Designing an antibody Fv against mRNA interferase

An arginine on one of the strands of mRNA interferase marked this site, near a loop arginine and a neighbouring glutamate and lysine.

Target sequence: MANDEIKRGDIYYADLSPVIGSEQGGVRPVLIVQNNIGNHYSPTVIVAAITARISKPKMPTHVPIKAHHTGIEKDSVILLEQIRTIDKQRLKDHVAQLDTGTMHQVDHALEVSIGLSKKSDYKQHKRA

Starting Fv: VH: QVQLVQSGAEVKKPGASVKVSCKASGYTFTNAVIHWVRQAPGQGLEWMGRIVVKINRTKYAPRLQDRVTMTRDTSTSTVYMELSSLRSEDTAVYYCARLLQSEEDYWGQGTTVTVSS VL: DVVMTQSPLSLPVTLGQPASISCKSSQSLVFYEGYNTLNWFQQRPGQSPRRLIYEASKRASGVPDRFSGSGSGTDFTLKISRVEAEDVGVYYCMQHMFMPLTFGQGTRLEIK

The two are predicted to dock like this:
């Protein structure tokens, strides 16, 4: 009777290996950021990596989350600049679901990350 | 002081249900993940499941999934564990615990449930 | 389910002597950023369990420094450098990387 449907705002463990360079790899929590039509019909999902390396959360693409509010193992940061399309087969256990307030923060961070923000608060947009 | 105070001992017949309460104090109730762990007489520890209090989300051990329900009541700062269709093998001490998602662990005193004819 | 195997299951120790408990996991417990998802618990007679070690090697608050944890991946060890009378009890390892969470069988430490 468990709900097996993948939903936007869910956190799963996923195996992101192999990776190259600064990519986030290994078995780690990921946030589902894909819309729920895609989550239902596509063999792939779009995810954001989550790290326990708690850096300063002052980048507009970073969203902090608390372990005791979500059920993940450690206080962490969602990295909306580390967005990746993965096959659903990479998903392991469902861990948690973010609340609506946190998802509003995620939505804003996504807009900044992919250049959809109208405000220029993110002046150091990546120009590598 | 963080405290988890559980309800008292229960004696049940096979086929009945039991609901154990775990009342929290000394911290903001929603800032916890509460786990339930049981221990049969002379046996080791068995994880039953957990509830993320803030978002009211549960995960249960697969062996118990069909029989266990964990709930919370924020107005009384209390978490409940209900186990249905009791068998003699469910005789155990049942613990609630705040652990894993915090640096410090806190355990209830345990609730003895005895299932006998 | 991940199987956690402890040895020995019974550990008589002379007061003041060292003790060592092994815990082996059927799967690697190394999580992202390289930390191990392995706890050690102590249960004194008649009491609730208490966590001693988290992340395989970090002492929980208030735990004496005679307790230490080591190991990585699948092989873990709890050591007590000098056993004291209050150390009598049962010791459990527990993994928390995979659902369901699973404990070892327990190691009963006794003063001989």
């Amino acid at each position: 009777m468990a709900n097996d449907e993948i939903k936007r705002g869910d956190i799963y463990y996923a195996d992101l290996s192999p990776v190259i360079g600064s990519e986030q790899g290994g078995v780690r929590p990921v946030l589902i950021v894909q819309n729920n039509i895609g989550n239902h019909y596509s063999p792939t999902v779009i995810v954001a990596a989550i790290t326990a390396r708690i850096s300063k959360p002052k980048m507009p693409t970073h969203v902090p989350i608390k372990a005791h509010h979500t059920g993940i193992e450690k206080d962490s940061v969602i990295l909306l600049e580390q967005i990746r399309t993965i096959d659903k087969q990479r998903l392991k256990d469902h861990v948690a679901q973010l609340d609506t307030g946190t998802m509003h923060q995620v939505d804003h961070a996504l807009e900044v990350s992919i250049g959809l923000s109208k405000k220029s608060d993110y002046k150091q947009h990546k120009r590598a | 002081q963080v405290q988890l105070v559980q309800s008292g001992a229960e004696v049940k017949k096979p086929g009945a249900s039991v609901k154990v309460s775990c009342k929290a104090s000394g911290y903001t109730f929603t800032n916890a993940v509460i786990h339930w762990v049981r221990q049969a007489p002379g046996q080791g520890l068995e994880w039953m499941g957990r509830i993320v209090v803030k978002i009211n989300r549960t995960k249960y051990a697969p062996r118990l999934q069909d029989r266990v329900t964990m709930t919370r009541d924020t107005s009384t700062s209390t978490v409940y564990m209900e186990l249905s269709s009791l068998r003699s093998e469910d005789t155990a001490v049942y613990y609630c615990a705040r652990l894993l998602q915090s640096e410090e662990d806190y355990w209830g005193q345990g609730t003895t449930v005895t299932v006998s004819s | 389910d991940v199987v956690m195997t402890q040895s020995p299951l019974s550990l008589p120790v002379t007061l003041g002597q060292p003790a060592s408990i092994s815990c082996k996991s059927s799967q690697s417990l190394v999580f992202y950023e390289g930390y191990n998802t392995l706890n050690w618990f102590q249960q004194r007679p008649g009491q609730s369990p208490r966590r001693l070690i988290y992340e395989a090697s970090k002492r929980a608050s208030g735990v004496p420094d005679r307790f230490s944890g080591s190991g990585s991946g699948t092989d873990f060890t709890l050591k007590i450098s000098r056993v004291e009378a209050e150390d009598v009890g049962v010791y459990y390892c527990m993994q928390h990387m995979f659902m369901p969470l699973t404990f070892g069988q327990g190691t009963r430490l006794e003063i001989k």

Every statement about binding came from a prediction, and the structures too were computed rather than measured. Numbering is sequential along each chain. Antibody residues are labelled heavy or light, and unlabelled ones are the target's. Each trial modified the template, the best design up to then, which only an improvement replaced.

1. Threonine went in place of heavy Val52, lysine in place of heavy Arg57 and glutamine in place of light His96. The valine had rested on Thr70, while the arginine had hydrogen-bonded to Gln97 and the histidine to Glu73. The prediction: a worse binder. No reliable pose emerged to show which swap was responsible.

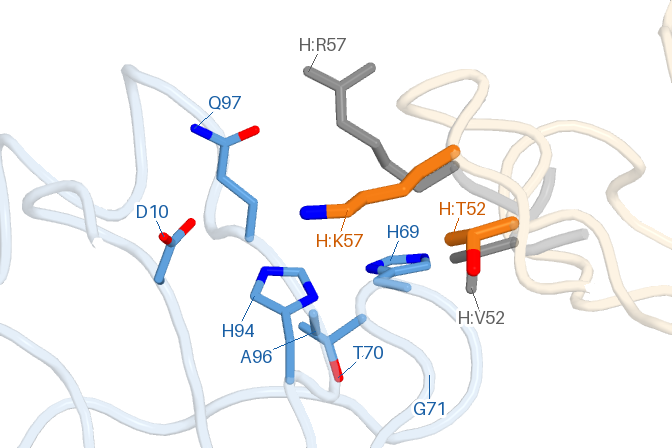
Threonine at heavy 52 and lysine at heavy 57, overlaid on the template's pose near Thr70 and Gln97, with old side chains gray, new ones orange and target residues blue. Dashes in these pictures mark polar contacts in a single prediction; the discussion ignores those that don't recur across predictions.

2. Glutamine in place of light Tyr35, which had lain against Lys74, appeared to impair predicted binding severely. The variant could not be placed with confidence, but glutamine may have lacked the broad surface that a ring offers to lysine's carbon chain.

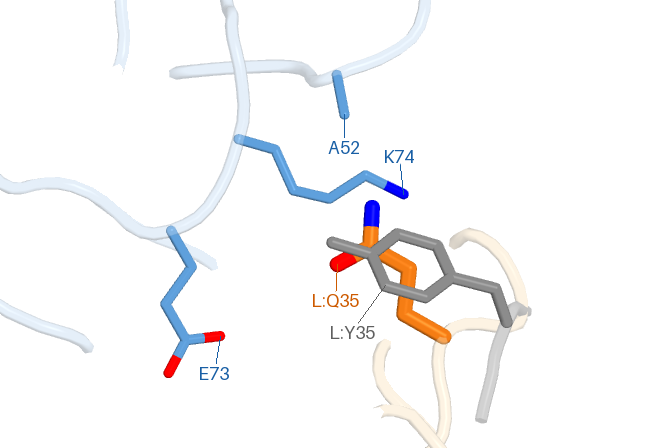
Glutamine in place of light Tyr35, with Ala52, Glu73 and Lys74.

3. Aspartate went in place of light Tyr32, methionine in place of light Tyr35 and leucine in place of light Met97. Light Tyr32 had covered Arg28, Pro29, Thr51 and Ala52 and hydrogen-bonded to Ser76 and the Val27 backbone. The other two had touched Lys74 and Val27, respectively. The model returned greatly impaired binding. The pose was uncertain, though losing both aromatic rings was a plausible cause.

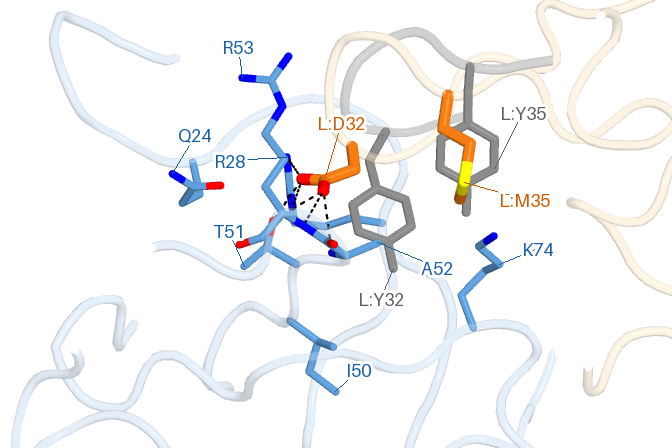
Aspartate at light 32 and methionine at light 35, with Arg28, Ala52 and Lys74.

4. Tyrosine went in place of heavy Gln101, which had touched Ala67 and hydrogen-bonded to the Gly71 backbone, and tryptophan in place of light Glu55, a salt-bridge partner of Lys74. Once these were introduced, the Fv became a far weaker predicted binder. Without a dependable structure, added bulk and lost charge pairing both remained possible explanations.

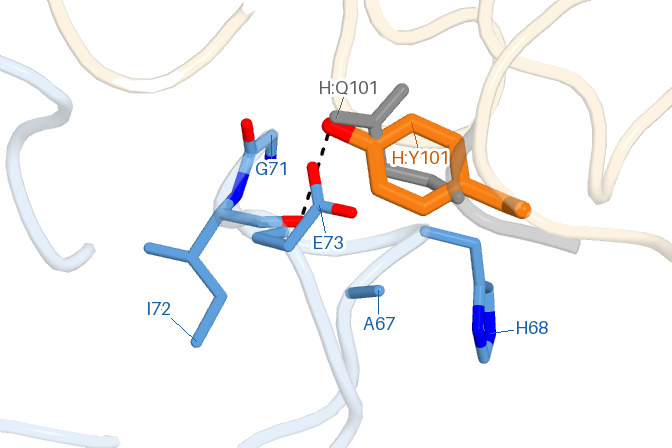
Tyrosine in place of heavy Gln101, with Ala67, Gly71 and Glu73.

5. This trial put tyrosine in place of heavy Val33, tryptophan in place of light Tyr32 and asparagine in place of light Met99. The old residues had met His68, the patch around Arg28, and Asp93, respectively. The computed result: a worse binder. The larger rings may have crowded the interface, but the pose was unresolved.

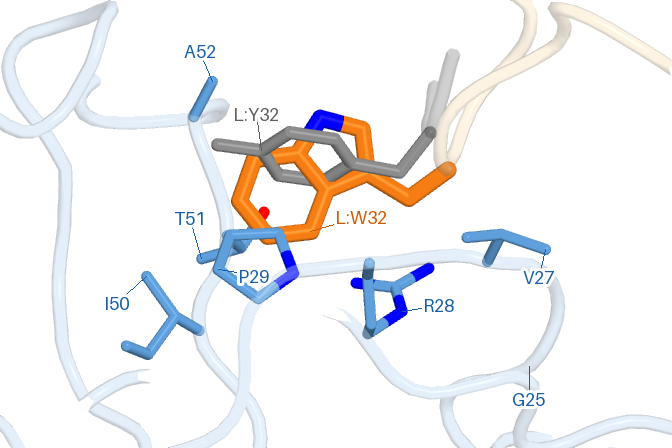
Tryptophan in place of light Tyr32, with Val27, Arg28 and Pro29.

6. Arginine in place of light His96, which had hydrogen-bonded to Glu73, appeared to improve modelled binding, and the variant became the template. The arginine lay against Glu73 and formed a salt bridge with it, so its reach and positive charge probably explained the gain. Heavy Gln101 also left Ala67 and Gly71 for Glu73.

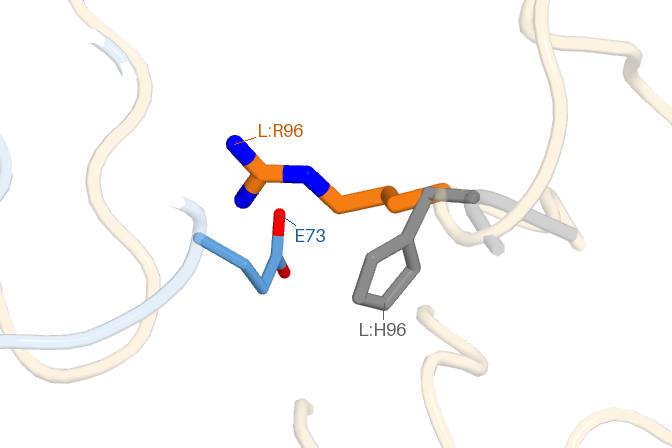
Arginine in place of light His96, with Glu73.

7. For tyrosine in place of light Phe31, which had rested on Tyr13 and Pro29, the model gave essentially unaltered binding. The new ring kept the Tyr13 contact but not the one with Pro29, and its hydroxyl seemed to add nothing. The template retained phenylalanine.

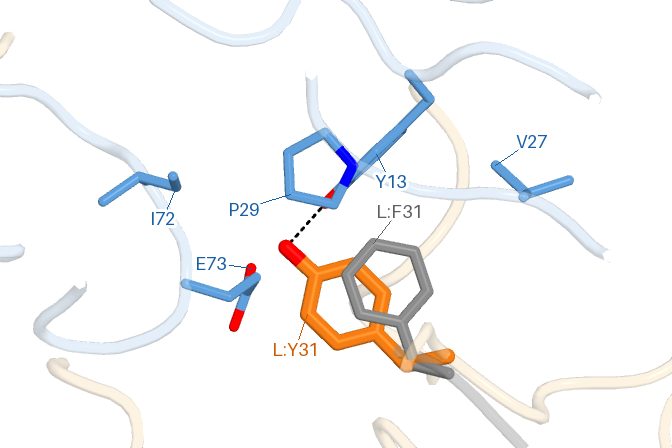
Tyrosine in place of light Phe31, with Tyr13 and Pro29.

8. Methionine went in place of light Glu33, which had formed a salt bridge with Arg28, hydrogen-bonded to Thr51 and the Ala52 backbone, and touched Arg53. With this swap, the Fv became a much weaker binder in the model. No trustworthy pose remained. A neutral side chain presumably could not replace a carboxylate among arginines and hydrogen-bond donors.

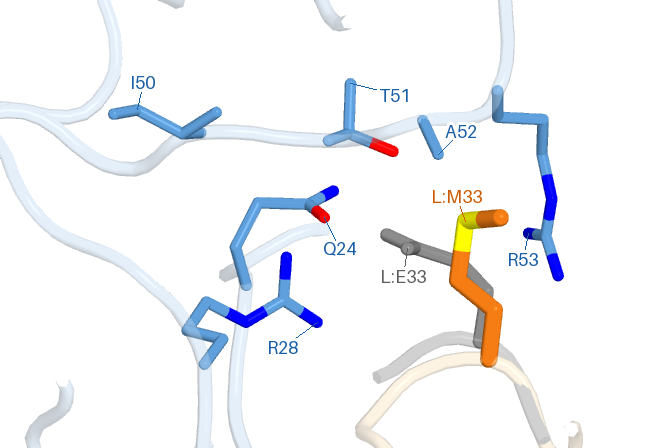
Methionine in place of light Glu33, with Arg28, Thr51 and Arg53.

9. Aspartate went in place of light Glu33, glutamine in place of light Arg96 and glutamate in place of light Phe98. The first two had paired with Arg28 and Glu73, while the phenylalanine had no lasting contact. The prediction: no real change in binding, so the template stood. In a shifted pose, aspartate kept the Arg28 bridge, glutamine only grazed Glu73 and glutamate found no partner. Losing the Glu73 bridge may have cancelled a gain elsewhere.

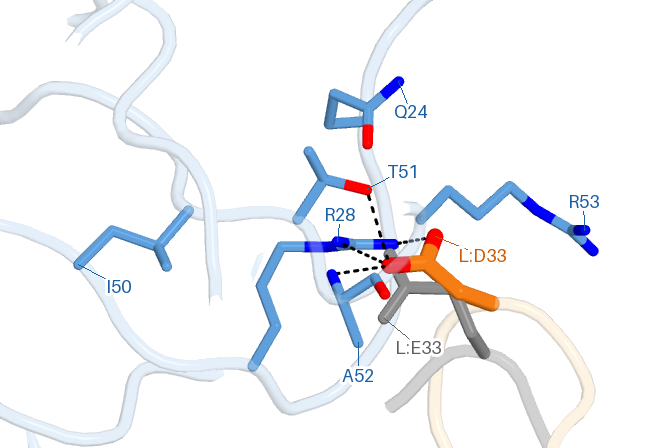
Aspartate in place of light Glu33, with Arg28, Thr51 and Arg53.

10. Asparagine in place of light Phe31, the ring against Tyr13 and Pro29, appeared to weaken predicted binding sharply. The geometry was uncertain, but since tyrosine had been tolerated, the position probably needed an aromatic surface.

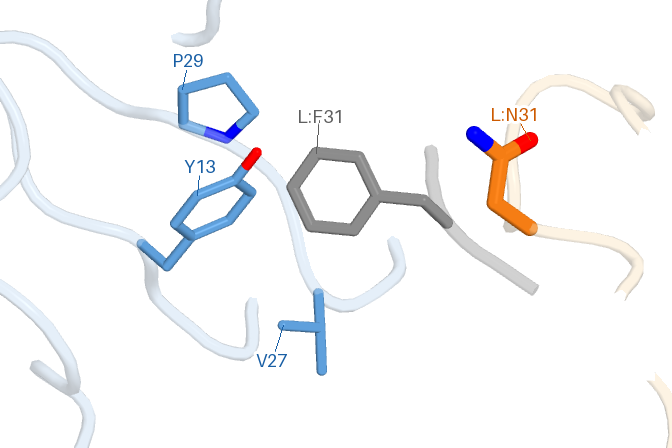
Asparagine in place of light Phe31, with Tyr13, Val27 and Pro29.

11. Threonine in place of heavy Val52 and lysine in place of heavy Arg57 returned, now with valine in place of light Met97. The old residues had contacted Thr70, Gln97 and, faintly, Tyr13. The model reported severely impaired binding. The new valine settled against Tyr13, but neither heavy position held the target, and heavy Lys59 lost its hydrogen bonds to His94. A loosened heavy-chain grip was a likely cause, though no swap was isolated.

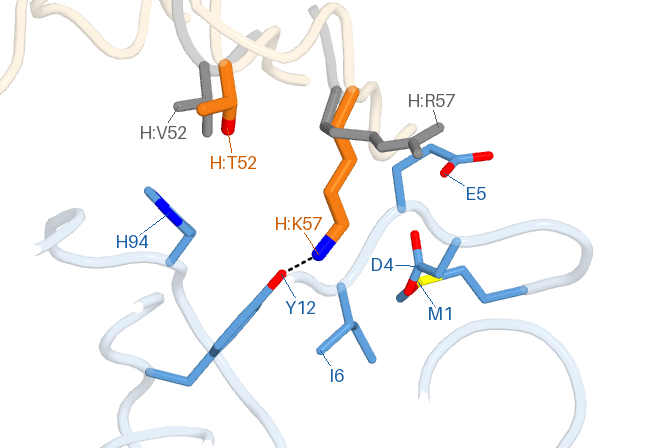
Lysine at heavy 57 and threonine at heavy 52, with Asp4 and His94 and the old binder overlaid on the new pose.

12. Aspartate went in place of both heavy Glu103 and light Glu33, and glutamate in place of light Phe98. Only light Glu33 had steadily engaged the target, around Arg28. With these introduced, the Fv became a tighter predicted binder and the new template. The pose shifted, and light Asp33 bridged both Arg28 and Arg53, while the other new residues made no stable contact. The shorter acid may have fitted better, but the credit belonged to the set. Unlike trial 9, this combination also preserved light Arg96.

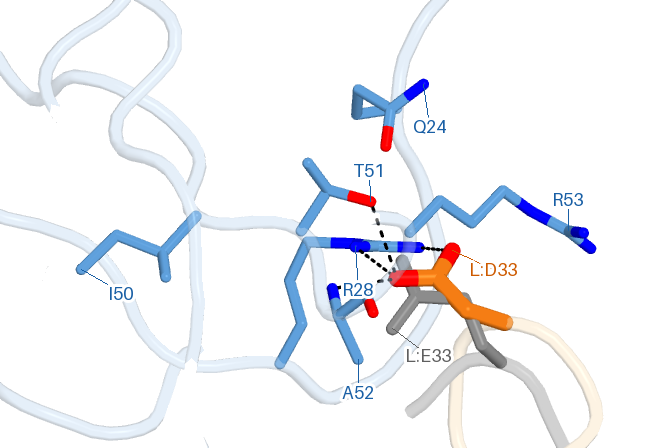
Aspartate in place of light Glu33, with Arg28, Ala52 and Arg53.

13. Threonine went in place of light Phe31, which had touched Tyr13, and isoleucine in place of light Tyr35, which had touched Ala52 and Lys74. The computed outcome: a far worse binder. Threonine lost Tyr13, isoleucine kept only Lys74, and light Tyr32 slid from Arg28, Pro29 and Ala52 to Gly25 and Gly26. The lost rings may have helped seat the whole loop.

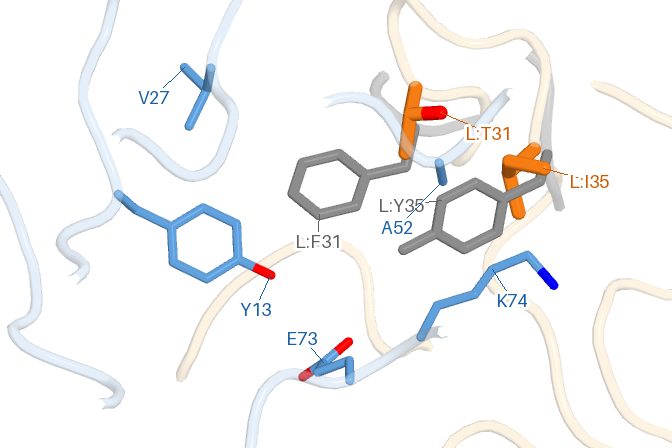
Threonine at light 31 and isoleucine at light 35, with Tyr13, Ala52 and Lys74.

14. Asparagine went in place of heavy Arg98, which had hydrogen-bonded to the His68 backbone, and phenylalanine in place of light Asp33, the partner of Arg28 and Arg53. The pair appeared to impair modelled binding greatly. No pose was convincing. Removing the acid echoed trial 8, although the heavy swap could have contributed.

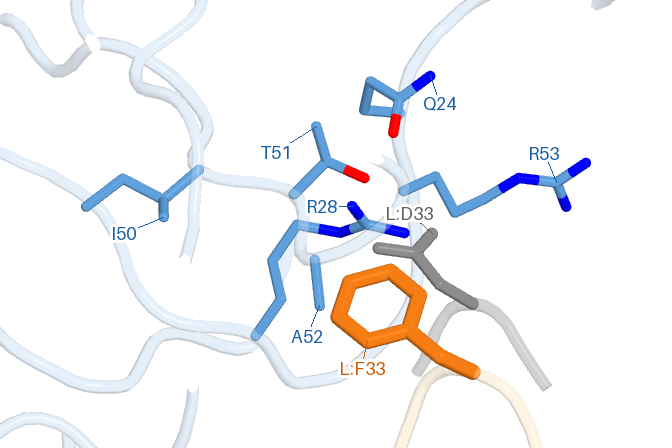
Phenylalanine in place of light Asp33, with Arg28, Thr51 and Arg53.

15. For histidine in place of heavy Arg50, which had only brushed Val95, the model indicated impaired binding. Histidine made no persistent contact, and so small a difference did not explain the result.

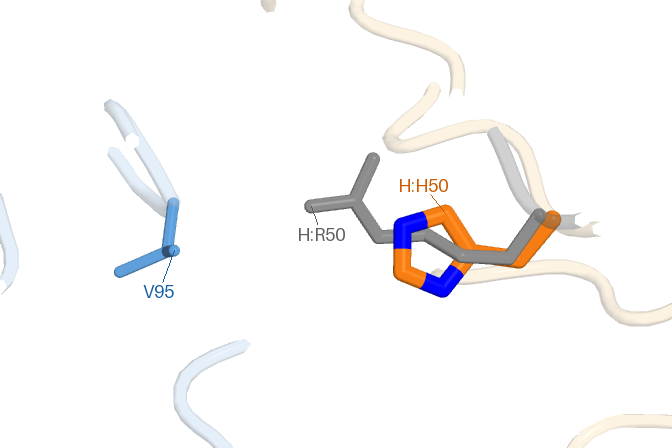
Histidine in place of heavy Arg50, with Val95.

16. Lysine went in place of heavy Arg57, which had leaned on His94, and aspartate in place of heavy Ser102, which had no regular partner. Once both were in, the Fv became a tighter binder in the model and took over as template. Lysine still met His94 and aspartate remained unengaged, so the contacts left the gain unexplained. The same lysine had featured in two losing trials, suggesting that context mattered.

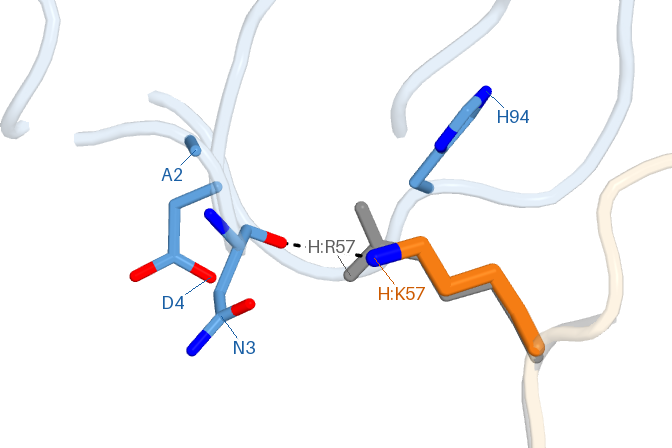
Lysine in place of heavy Arg57, with Asn3, Asp4 and His94.

17. Arginine went in place of both heavy Lys59 and heavy Leu100, and histidine in place of light Arg96. The leucine had touched Ala67, while heavy Lys59 had formed a salt bridge with Asp93 and light Arg96 with Glu73. The prediction: a worse binder. Heavy Arg59 kept its bridge and heavy Arg100 added His68, but histidine offered Glu73 only a hydrogen bond. Reversing trial 6 was a likely, though unisolated, cause.

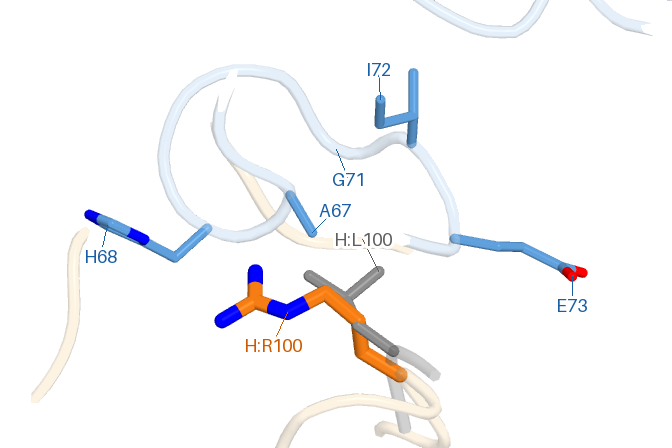
Arginine in place of heavy Leu100, with Ala67 and His68.

The best design came from trial 16 and was predicted to bind far better than the start. It carried heavy Lys57, heavy Asp102, heavy Asp103, light Asp33, light Arg96 and light Glu98.

Final Fv: VH: QVQLVQSGAEVKKPGASVKVSCKASGYTFTNAVIHWVRQAPGQGLEWMGRIVVKINKTKYAPRLQDRVTMTRDTSTSTVYMELSSLRSEDTAVYYCARLLQDDEDYWGQGTTVTVSS VL: DVVMTQSPLSLPVTLGQPASISCKSSQSLVFYDGYNTLNWFQQRPGQSPRRLIYEASKRASGVPDRFSGSGSGTDFTLKISRVEAEDVGVYYCMQRMEMPLTFGQGTRLEIK

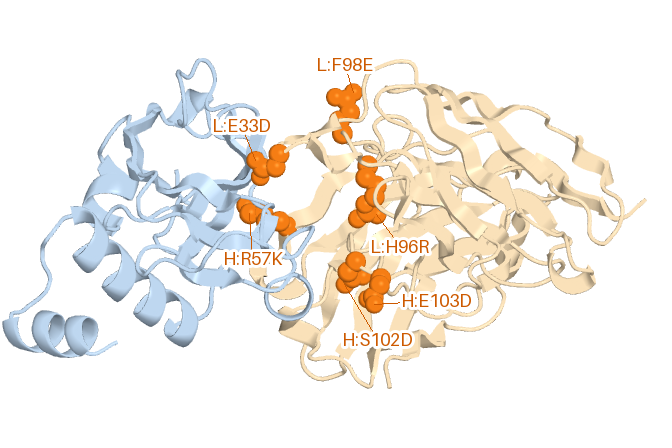
The final complex, with the target pale blue, the binder pale orange and side chains that differ from the start as orange spheres.

The predictions favored matched charges: an acid at light 33 for Arg28 and Arg53, and arginine at light 96 for Glu73. They also favored aromatic rings, with phenylalanine or tyrosine at light 31 against Tyr13 and tyrosine at light 35 against Ala52 and Lys74. Light Tyr32 on Arg28 and Pro29, light Glu55 opposite Lys74, heavy Gln101 along Glu73 and heavy Lys59 opposite Asp93 seemed worth keeping, although they were changed only in combinations. Heavy 50 preferred arginine to histidine for unclear reasons. Above all, the predictions argued against removing the charge at light 33 or light 96, or trading the first light-chain loop's contacting rings for non-aromatic side chains.